Biochemist: The target is a DUF177 domain-containing protein from Bacillota, and the site lies mostly across its beta strands.

Target sequence: MKWAIAQLIKKGSQVFEIDELVDFSDIVKRHDEIRNLSKVHVTGTGQLQGRKVVFQLHMEGTMVVPCALTLEDVDYPFDYDSVEIFVLDSELYKEDEDEYLVTGQTIELAPVIWQNIMLLKPLRVVKDGAYDEMKKRGIELESEEDLDASAPEETAAPIDPRLAVLSKLLNDTQDN

Starting nanobody, numbered sequentially rather than by an antibody scheme: EVQLVESGGGLVQAGGSLRLSCVASGITIRDRLMAWYRQPPGNERDWVATIYSDKTFYADSVKGRFTVSRDNAKNTLYLQMNSLEPEDTATYYCWDQKSKIWGQGTLVTVSS

Computed backbone of the complex, before any changes:
Amino acid sequence: MKWAIAQLIKKGSQVFEIDELVDFSDIVKRHDEIRNLSKVHVTGTGQLQGRKVVFQLHMEGTMVVPCALTLEDVDYPFDYDSVEIFVLDSELYKEDEDEYLVTGQTIELAPVIWQNIMLLKPLRVVKDGAYDEMKKRGIELESEEDLDASAPEETAAPIDPRLAVLSKLLNDTQDN
Amino acid sequence: EVQLVESGGGLVQAGGSLRLSCVASGITIRDRLMAWYRQPPGNERDWVATIYSDKTFYADSVKGRFTVSRDNAKNTLYLQMNSLEPEDTATYYCWDQKSKIWGQGTLVTVSS
């Protein structure tokens, strides 16, 4: 998931295909936010267009997280689409756009994919049947709503600045 | 089987407008990432516009002139092209990210 900018420029604006399995196991082992992450299947296209590189991506995988009640492993499948735009020229970069400024000699998608996956991570997951199992053991539990100890504000994963801009736009265009 | 069929191309004078359509079959286009690309004569395909969820994205060369949209009831993706320029002359392709299927293309010619 890594491209040298000089090589992209030499190839020109040809659309290139992406179909790769990305392994985050080393990063997962250093973090205790999730127990495991499958290889992430990344598909899509990339293209150098002027002084920008545009990716159109689809990502699929499964993360393993603990059940909030029993601590048993729960598989949490995910898939999502994204458009990722890398700006190669600081004069074209705009902070209020959903774009990344490239300051080095390469473009790497893996850090962006990792960040997006961490935004998908649920705050709490309850395994099917966990409430019934705890009740059968005679343990009285509050509902899942009552067990939520914090507001939905995320404190563990970095927030993509583009998501913040999108949230502002959605609030400005909210209409029922 | 997934199929995408573009239509609405033609000859138009500079400053004019066209609306392209891409009718999908074998998939439901709701909430999918779909895009328009174009291939100028003798050149490679270029990205034009993308829609997914309620978000739209445009190449710098078409921002403010082109609008991508979809009609879920008709299972159809649209590209509204305004203020057309001779540089917009190309075959326009509809693309579905998940299936990786391209349409056959529709030719747009903009005369000066």

Structural biologist: Every structure and binding outcome here is computed, not measured. Each step edits the best design so far, the parent sequence.

Biochemist: Binder Leu33 rests against target Asp81, and Ala59 grazes target Gln49. What is the expected outcome of Leu33→Gln + Ala59→Leu?

Structural biologist: Probably greatly diminished binding. No reliable pose emerges, so contacts cannot tell us which edit matters.

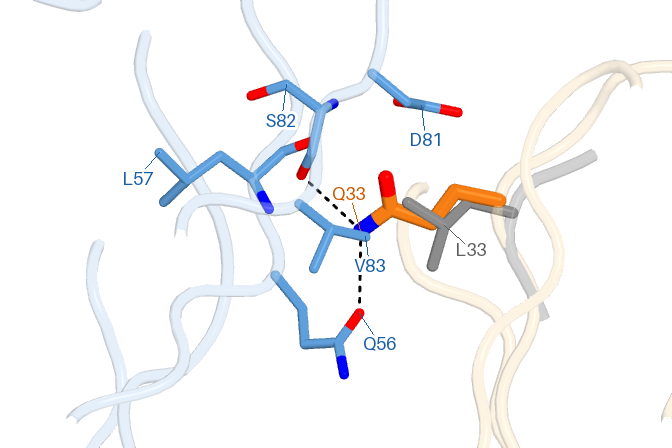
Leu33→Gln, old side chain gray and new orange, with target Gln56, Asp81 and Val83 in blue. The close-ups each come from a single predicted structure, whose polar contacts are dashed; the text goes by what most predictions agree on, which may be fewer bonds.

Biochemist: Binder Phe57 touches target Val83, while Lys98 has no steady partner. How would you characterise Phe57→Tyr + Lys98→Arg?

Structural biologist: Improved predicted binding, and both edits carry forward. Tyr57 keeps the contact, while Arg98 lies against target His58 and pairs with Asp79. That charge pairing may help, though neither edit is isolated.

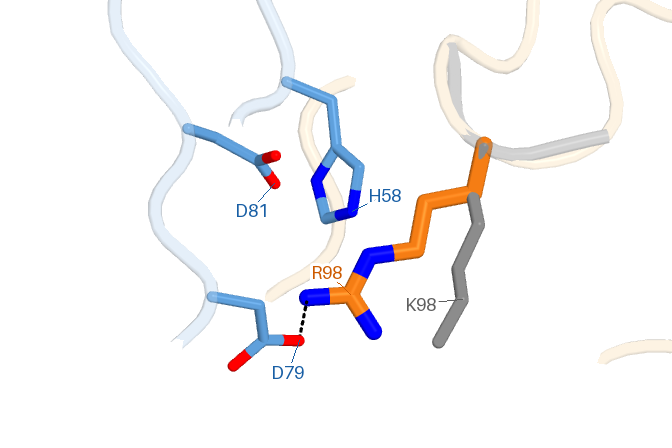
Lys98→Arg beside target His58, Asp79 and Asp81.

Biochemist: Next to that arginine, binder Gln97 touches target Leu57 and His58 and hydrogen-bonds to Thr43's backbone. Does Gln97→Asn + Arg98→Lys strengthen or weaken the complex?

Structural biologist: It strengthens the modelled complex, giving a new parent sequence. Asn97 meets target Gln56 and hydrogen-bonds to Leu57's backbone, while Lys98 keeps arginine's partners. The shorter amide may fit these strands better.

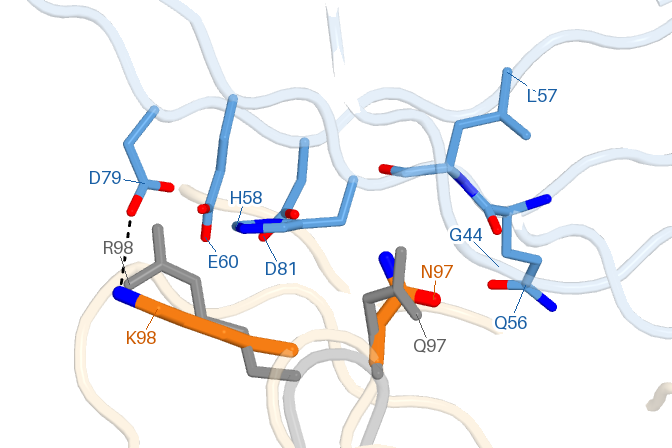
Gln97→Asn + Arg98→Lys near target Gln56, Leu57, His58 and Asp79.

Biochemist: With binder Tyr57 on target Val83 and Asn97 holding that backbone, would you expect Tyr57→Thr + Asn97→Ala to loosen the hold?

Structural biologist: No, the predicted hold tightens, and both are kept. Thr57 still touches target Val83, and Ala97 only brushes target Thr43 and His58. Binder Trp47, Tyr52 and Trp95 gain packing, though Leu33 loses some and Tyr52 loses a hydrogen bond. Smaller side chains may let the aromatics settle closer.

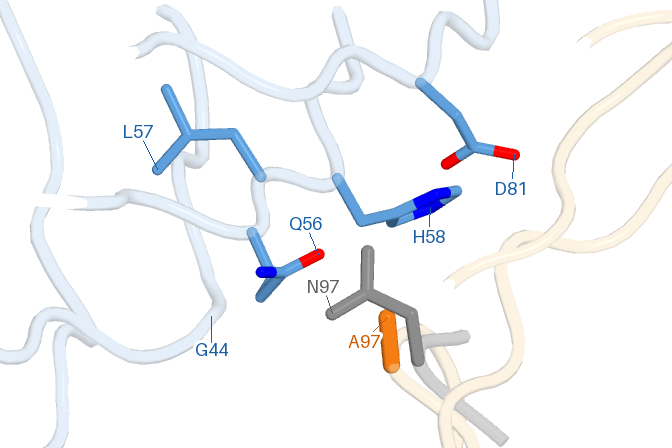
Asn97→Ala near target Gly44, Gln56 and His58.

Biochemist: Binder Tyr52 covers target Asp81, Ser82 and Val83; Lys98 touches target His58 and now bridges to Glu60 and Asp79. What should we expect from Tyr52→Arg + Lys98→Trp?

Structural biologist: Probably little change in binding, so the parent sequence stays. Arg52 covers the same stretch. Trp98 contacts target Asp79 and hydrogen-bonds to His58 and Asp81, perhaps offsetting the lost salt bridges.

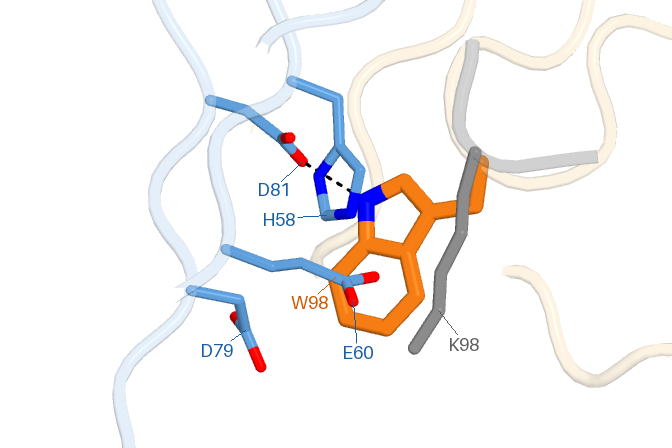
Lys98→Trp beside target His58, Glu60, Asp79 and Asp81.

Biochemist: Binder Arg30 has no lasting contact, and Tyr52 spans target Asp81 to Val83. Characterise Arg30→Ser + Tyr52→Lys.

Structural biologist: Essentially unchanged predicted binding; neither is kept. Ser30 stays unengaged, Lys52 hydrogen-bonds to target Asp81's backbone, and Lys98 loses target Glu60. The ring at binder position 52 seems dispensable.

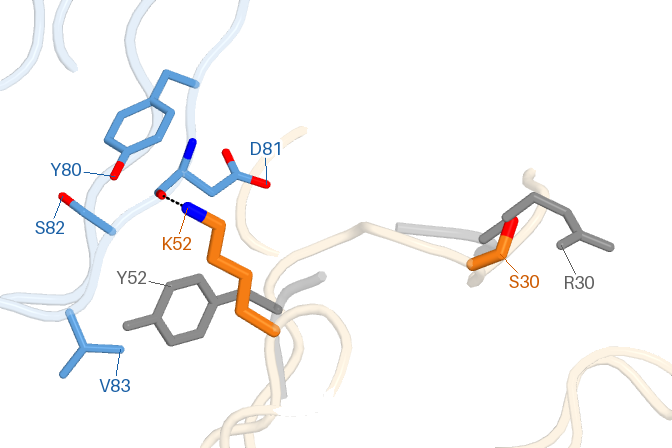
Arg30→Ser + Tyr52→Lys with target Asp81, Ser82 and Val83.

Biochemist: Binder Leu33 shares target Asp81 and Ser82 with Tyr52, and its backbone hydrogen-bonds to that aspartate. Does Leu33→Gln + Tyr52→Arg strengthen or weaken the complex?

Structural biologist: It is predicted to weaken it. In a different pose, Gln33 hydrogen-bonds to target Val83's backbone and Arg52 pairs with target Glu84 and Asp98. Since Arg52 is tolerated alongside Trp98, losing leucine is the likelier cause.

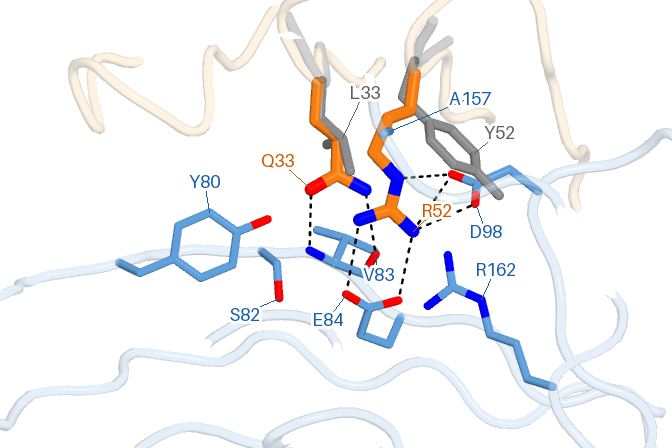
Leu33→Gln + Tyr52→Arg near target Val83, Glu84 and Asp98, with the old binder laid onto the new pose.

Biochemist: Would Tyr52→Val + Lys98→Arg, replacing the ring over target Asp81 to Val83 and the lysine by target Glu60 and Asp79, loosen the hold?

Structural biologist: No, the computed hold is about the same, and the parent sequence stands. Val52 touches only target Asp81; Arg98 keeps target His58 and Asp79. The bridge to Glu60 appears optional.

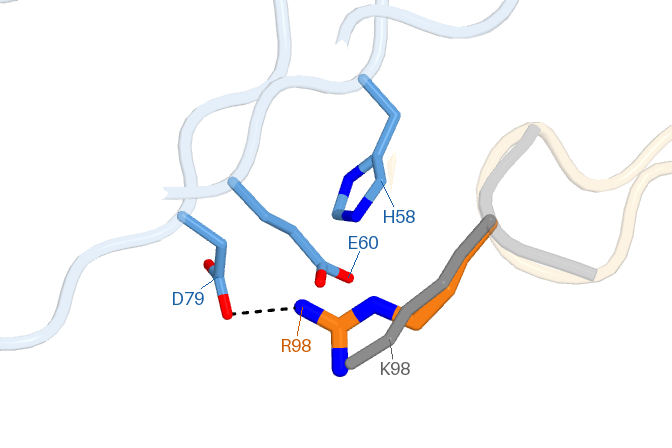
Lys98→Arg beside target His58, Glu60 and Asp79.

Biochemist: Binder Leu33 sits on target Asp81 and Ser82, and Lys100 pairs with target Asp19. What is expected of Leu33→Arg + Lys100→Glu?

Structural biologist: Probably much weaker binding, with no dependable pose. Glu100 might repel target Asp19, and arginine may not fit leucine's space, but these effects cannot be separated.

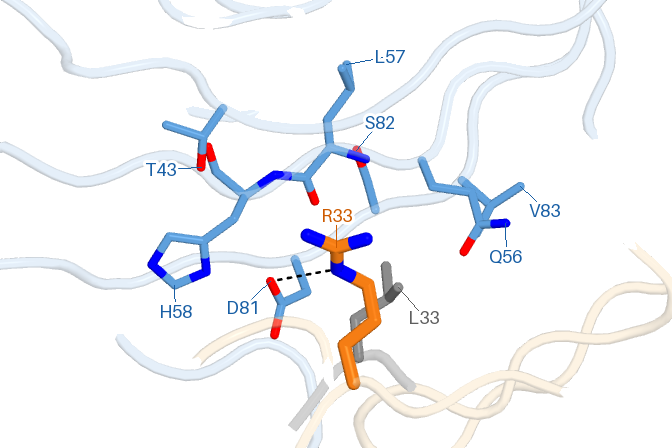
Leu33→Arg near target Gln56, Asp81 and Ser82.

Biochemist: Binder Ala59 skims target Gln49, while Lys98 reaches target His58 and the nearby acids. Characterise Ala59→Ser + Lys98→Thr.

Structural biologist: Severely impaired predicted binding, without a convincing pose. Threonine may lack the reach of lysine, arginine or tryptophan, though Ser59 could also contribute.

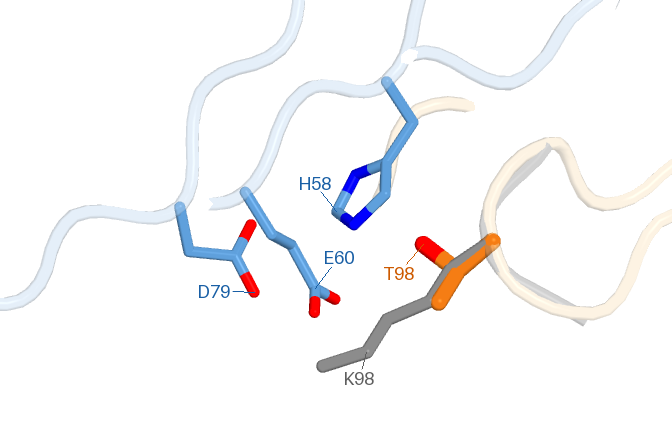
Lys98→Thr near target His58, Glu60 and Asp79, with the variant laid onto the earlier pose.

Biochemist: Binder Tyr52 and Thr57 both touch target Val83. Does Tyr52→Pro + Thr57→Tyr strengthen or weaken the complex?

Structural biologist: Neither appreciably, by prediction, so the parent sequence remains. Pro52 has no steady partner, while Tyr57 keeps target Val83 and hydrogen-bonds to target Asp98, possibly compensating.

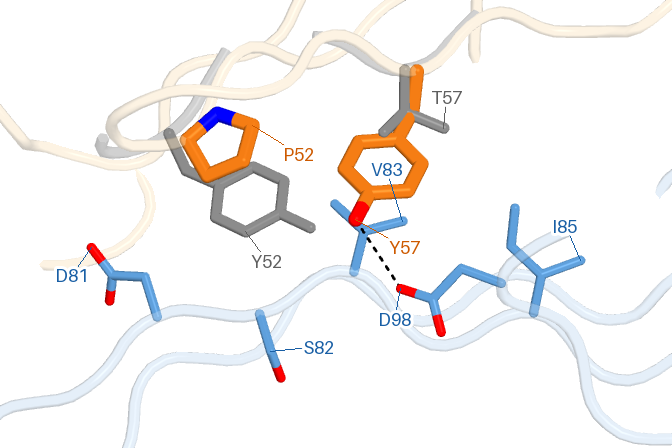
Tyr52→Pro + Thr57→Tyr near target Asp81, Val83 and Asp98.

Biochemist: Binder Leu33 hydrogen-bonds through its backbone to target Asp81, and Ala97 brushes target Thr43 and His58. Would Leu33→Pro + Ala97→Arg loosen the hold?

Structural biologist: Yes, the predicted hold loosens greatly. The pose changes, with Pro33 disengaged and Arg97 hydrogen-bonding to the backbone of target Met118 and Leu119. Proline lacks a backbone NH to donate, and arginine may crowd the original site.

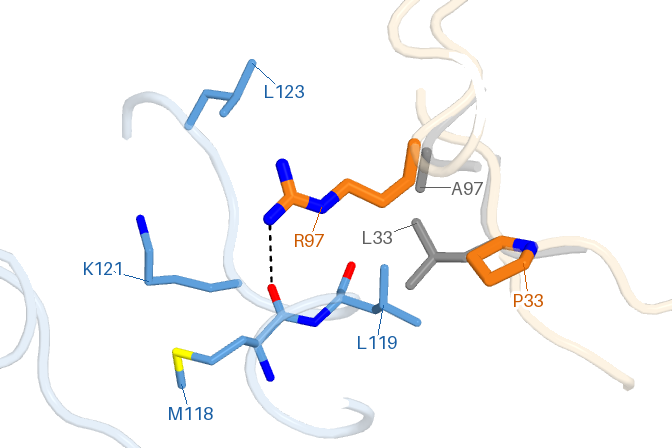
Leu33→Pro + Ala97→Arg with target Met118 and Leu119, the old binder laid onto the new pose.

Biochemist: Binder Leu33 meets target Asp81 and Ser82, and Thr57 meets target Val83. What is the likely outcome of Leu33→Phe + Thr57→Met?

Structural biologist: Probably sharply diminished binding. Phe33 spreads over target Gln56, Leu57, Asp81 and Val83, and Met57 retains that valine, but binder Lys98 loses target Asp79. Added bulk may disturb the fit, though the contacts hardly explain so large a drop.

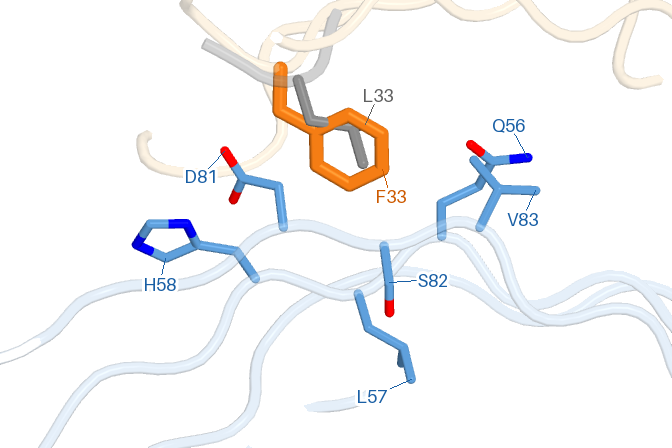
Leu33→Phe among target Gln56, Leu57, Asp81 and Val83.

Biochemist: Characterise Leu33→Asn + Ala97→Thr, replacing the leucine on target Asp81 and Ser82 and the alanine near target His58.

Structural biologist: Heavily impaired binding is predicted. Asn33 keeps the backbone bond to target Asp81, and Thr97 meets target Gln56 and Leu57, but binder Trp95 loses target Gly44 and Gln56. Either edit might unseat that tryptophan.

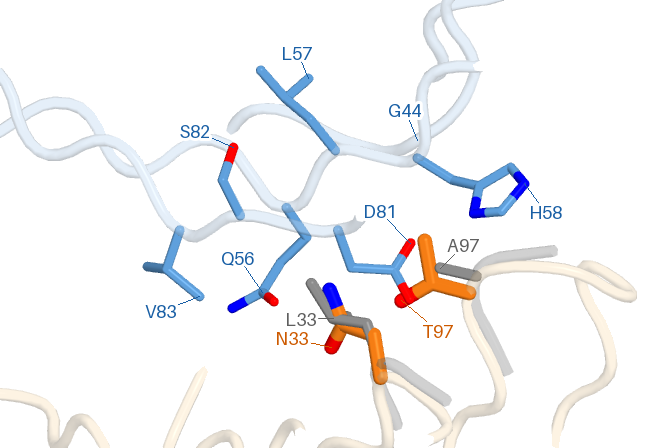
Leu33→Asn + Ala97→Thr near target Gly44, Gln56, Leu57 and Asp81.

Biochemist: Binder Leu33 lies on target Asp81, and Lys98 on target His58 beside the acids. Does Leu33→Met + Lys98→Tyr strengthen or weaken the complex?

Structural biologist: It is expected to weaken it greatly. No trustworthy pose shows why, so even the conservative methionine remains a suspect.

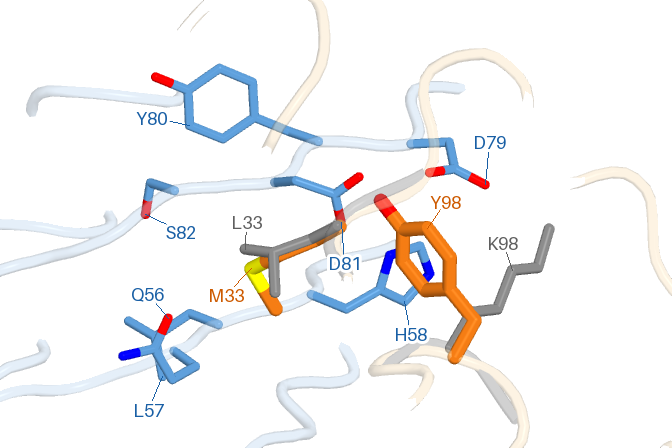
Leu33→Met + Lys98→Tyr near target His58, Asp79 and Asp81, with the variant laid onto the earlier pose.

Biochemist: Binder Ala97 grazes target His58, which Lys98 also touches. Would you expect Ala97→His + Lys98→Thr to loosen the hold?

Structural biologist: Yes, a far looser hold is predicted, with no settled pose. Histidine may crowd the strands, while threonine cannot form lysine's salt bridges.

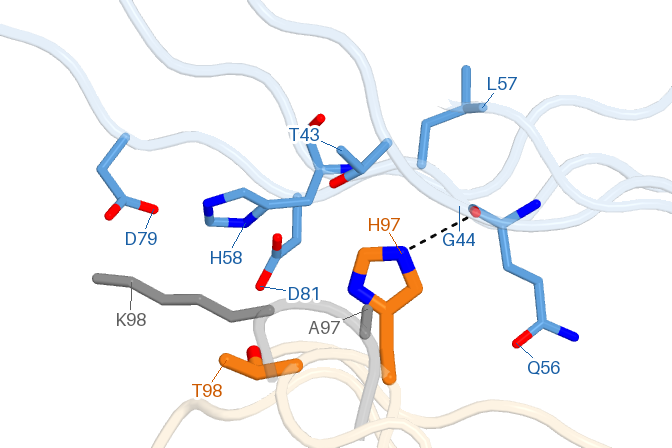
Ala97→His + Lys98→Thr near target Thr43, His58 and Asp79.

Biochemist: Which design comes out best?

Structural biologist: The one from step four, with net edits Phe57→Thr + Gln97→Ala, is predicted to bind far better than the start, through a confidently modelled interface.

Its sequence: EVQLVESGGGLVQAGGSLRLSCVASGITIRDRLMAWYRQPPGNERDWVATIYSDKTTYADSVKGRFTVSRDNAKNTLYLQMNSLEPEDTATYYCWDAKSKIWGQGTLVTVSS

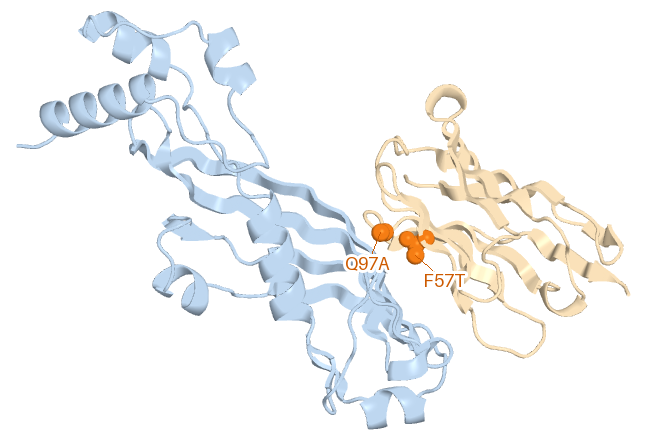
The final complex, target pale blue and binder pale orange, with side chains that differ from the start as orange spheres.

Biochemist: So what does this target want from a binder?

Structural biologist: The predictions favor aromatics against its strands and adjoining loop: binder Tyr37 on target Val15, Trp47 on target Val54 and Gln56, and Trp95 on target Gly44, Thr45 and Gln56. Binder residues 45 to 47 hydrogen-bond to target Gln47 and Gln49, and Thr50 to target Gln56. None of these is varied, so their importance is inferred from contacts. Complementary charges join them, binder Asp60 with target Lys52 and binder Lys100 with target Asp19.

In the binder's loops, the predictions favor leucine at 33, small alanine at 97, and a long side chain such as lysine or arginine at 98, reaching target His58 and Asp79. Position 52 is permissive, and 57 accommodates threonine or tyrosine against target Val83. They disfavor replacing Leu33 or Ala59, enlarging Ala97, shortening Lys98 to threonine or reversing Lys100's charge, although each of those warnings rests on paired edits.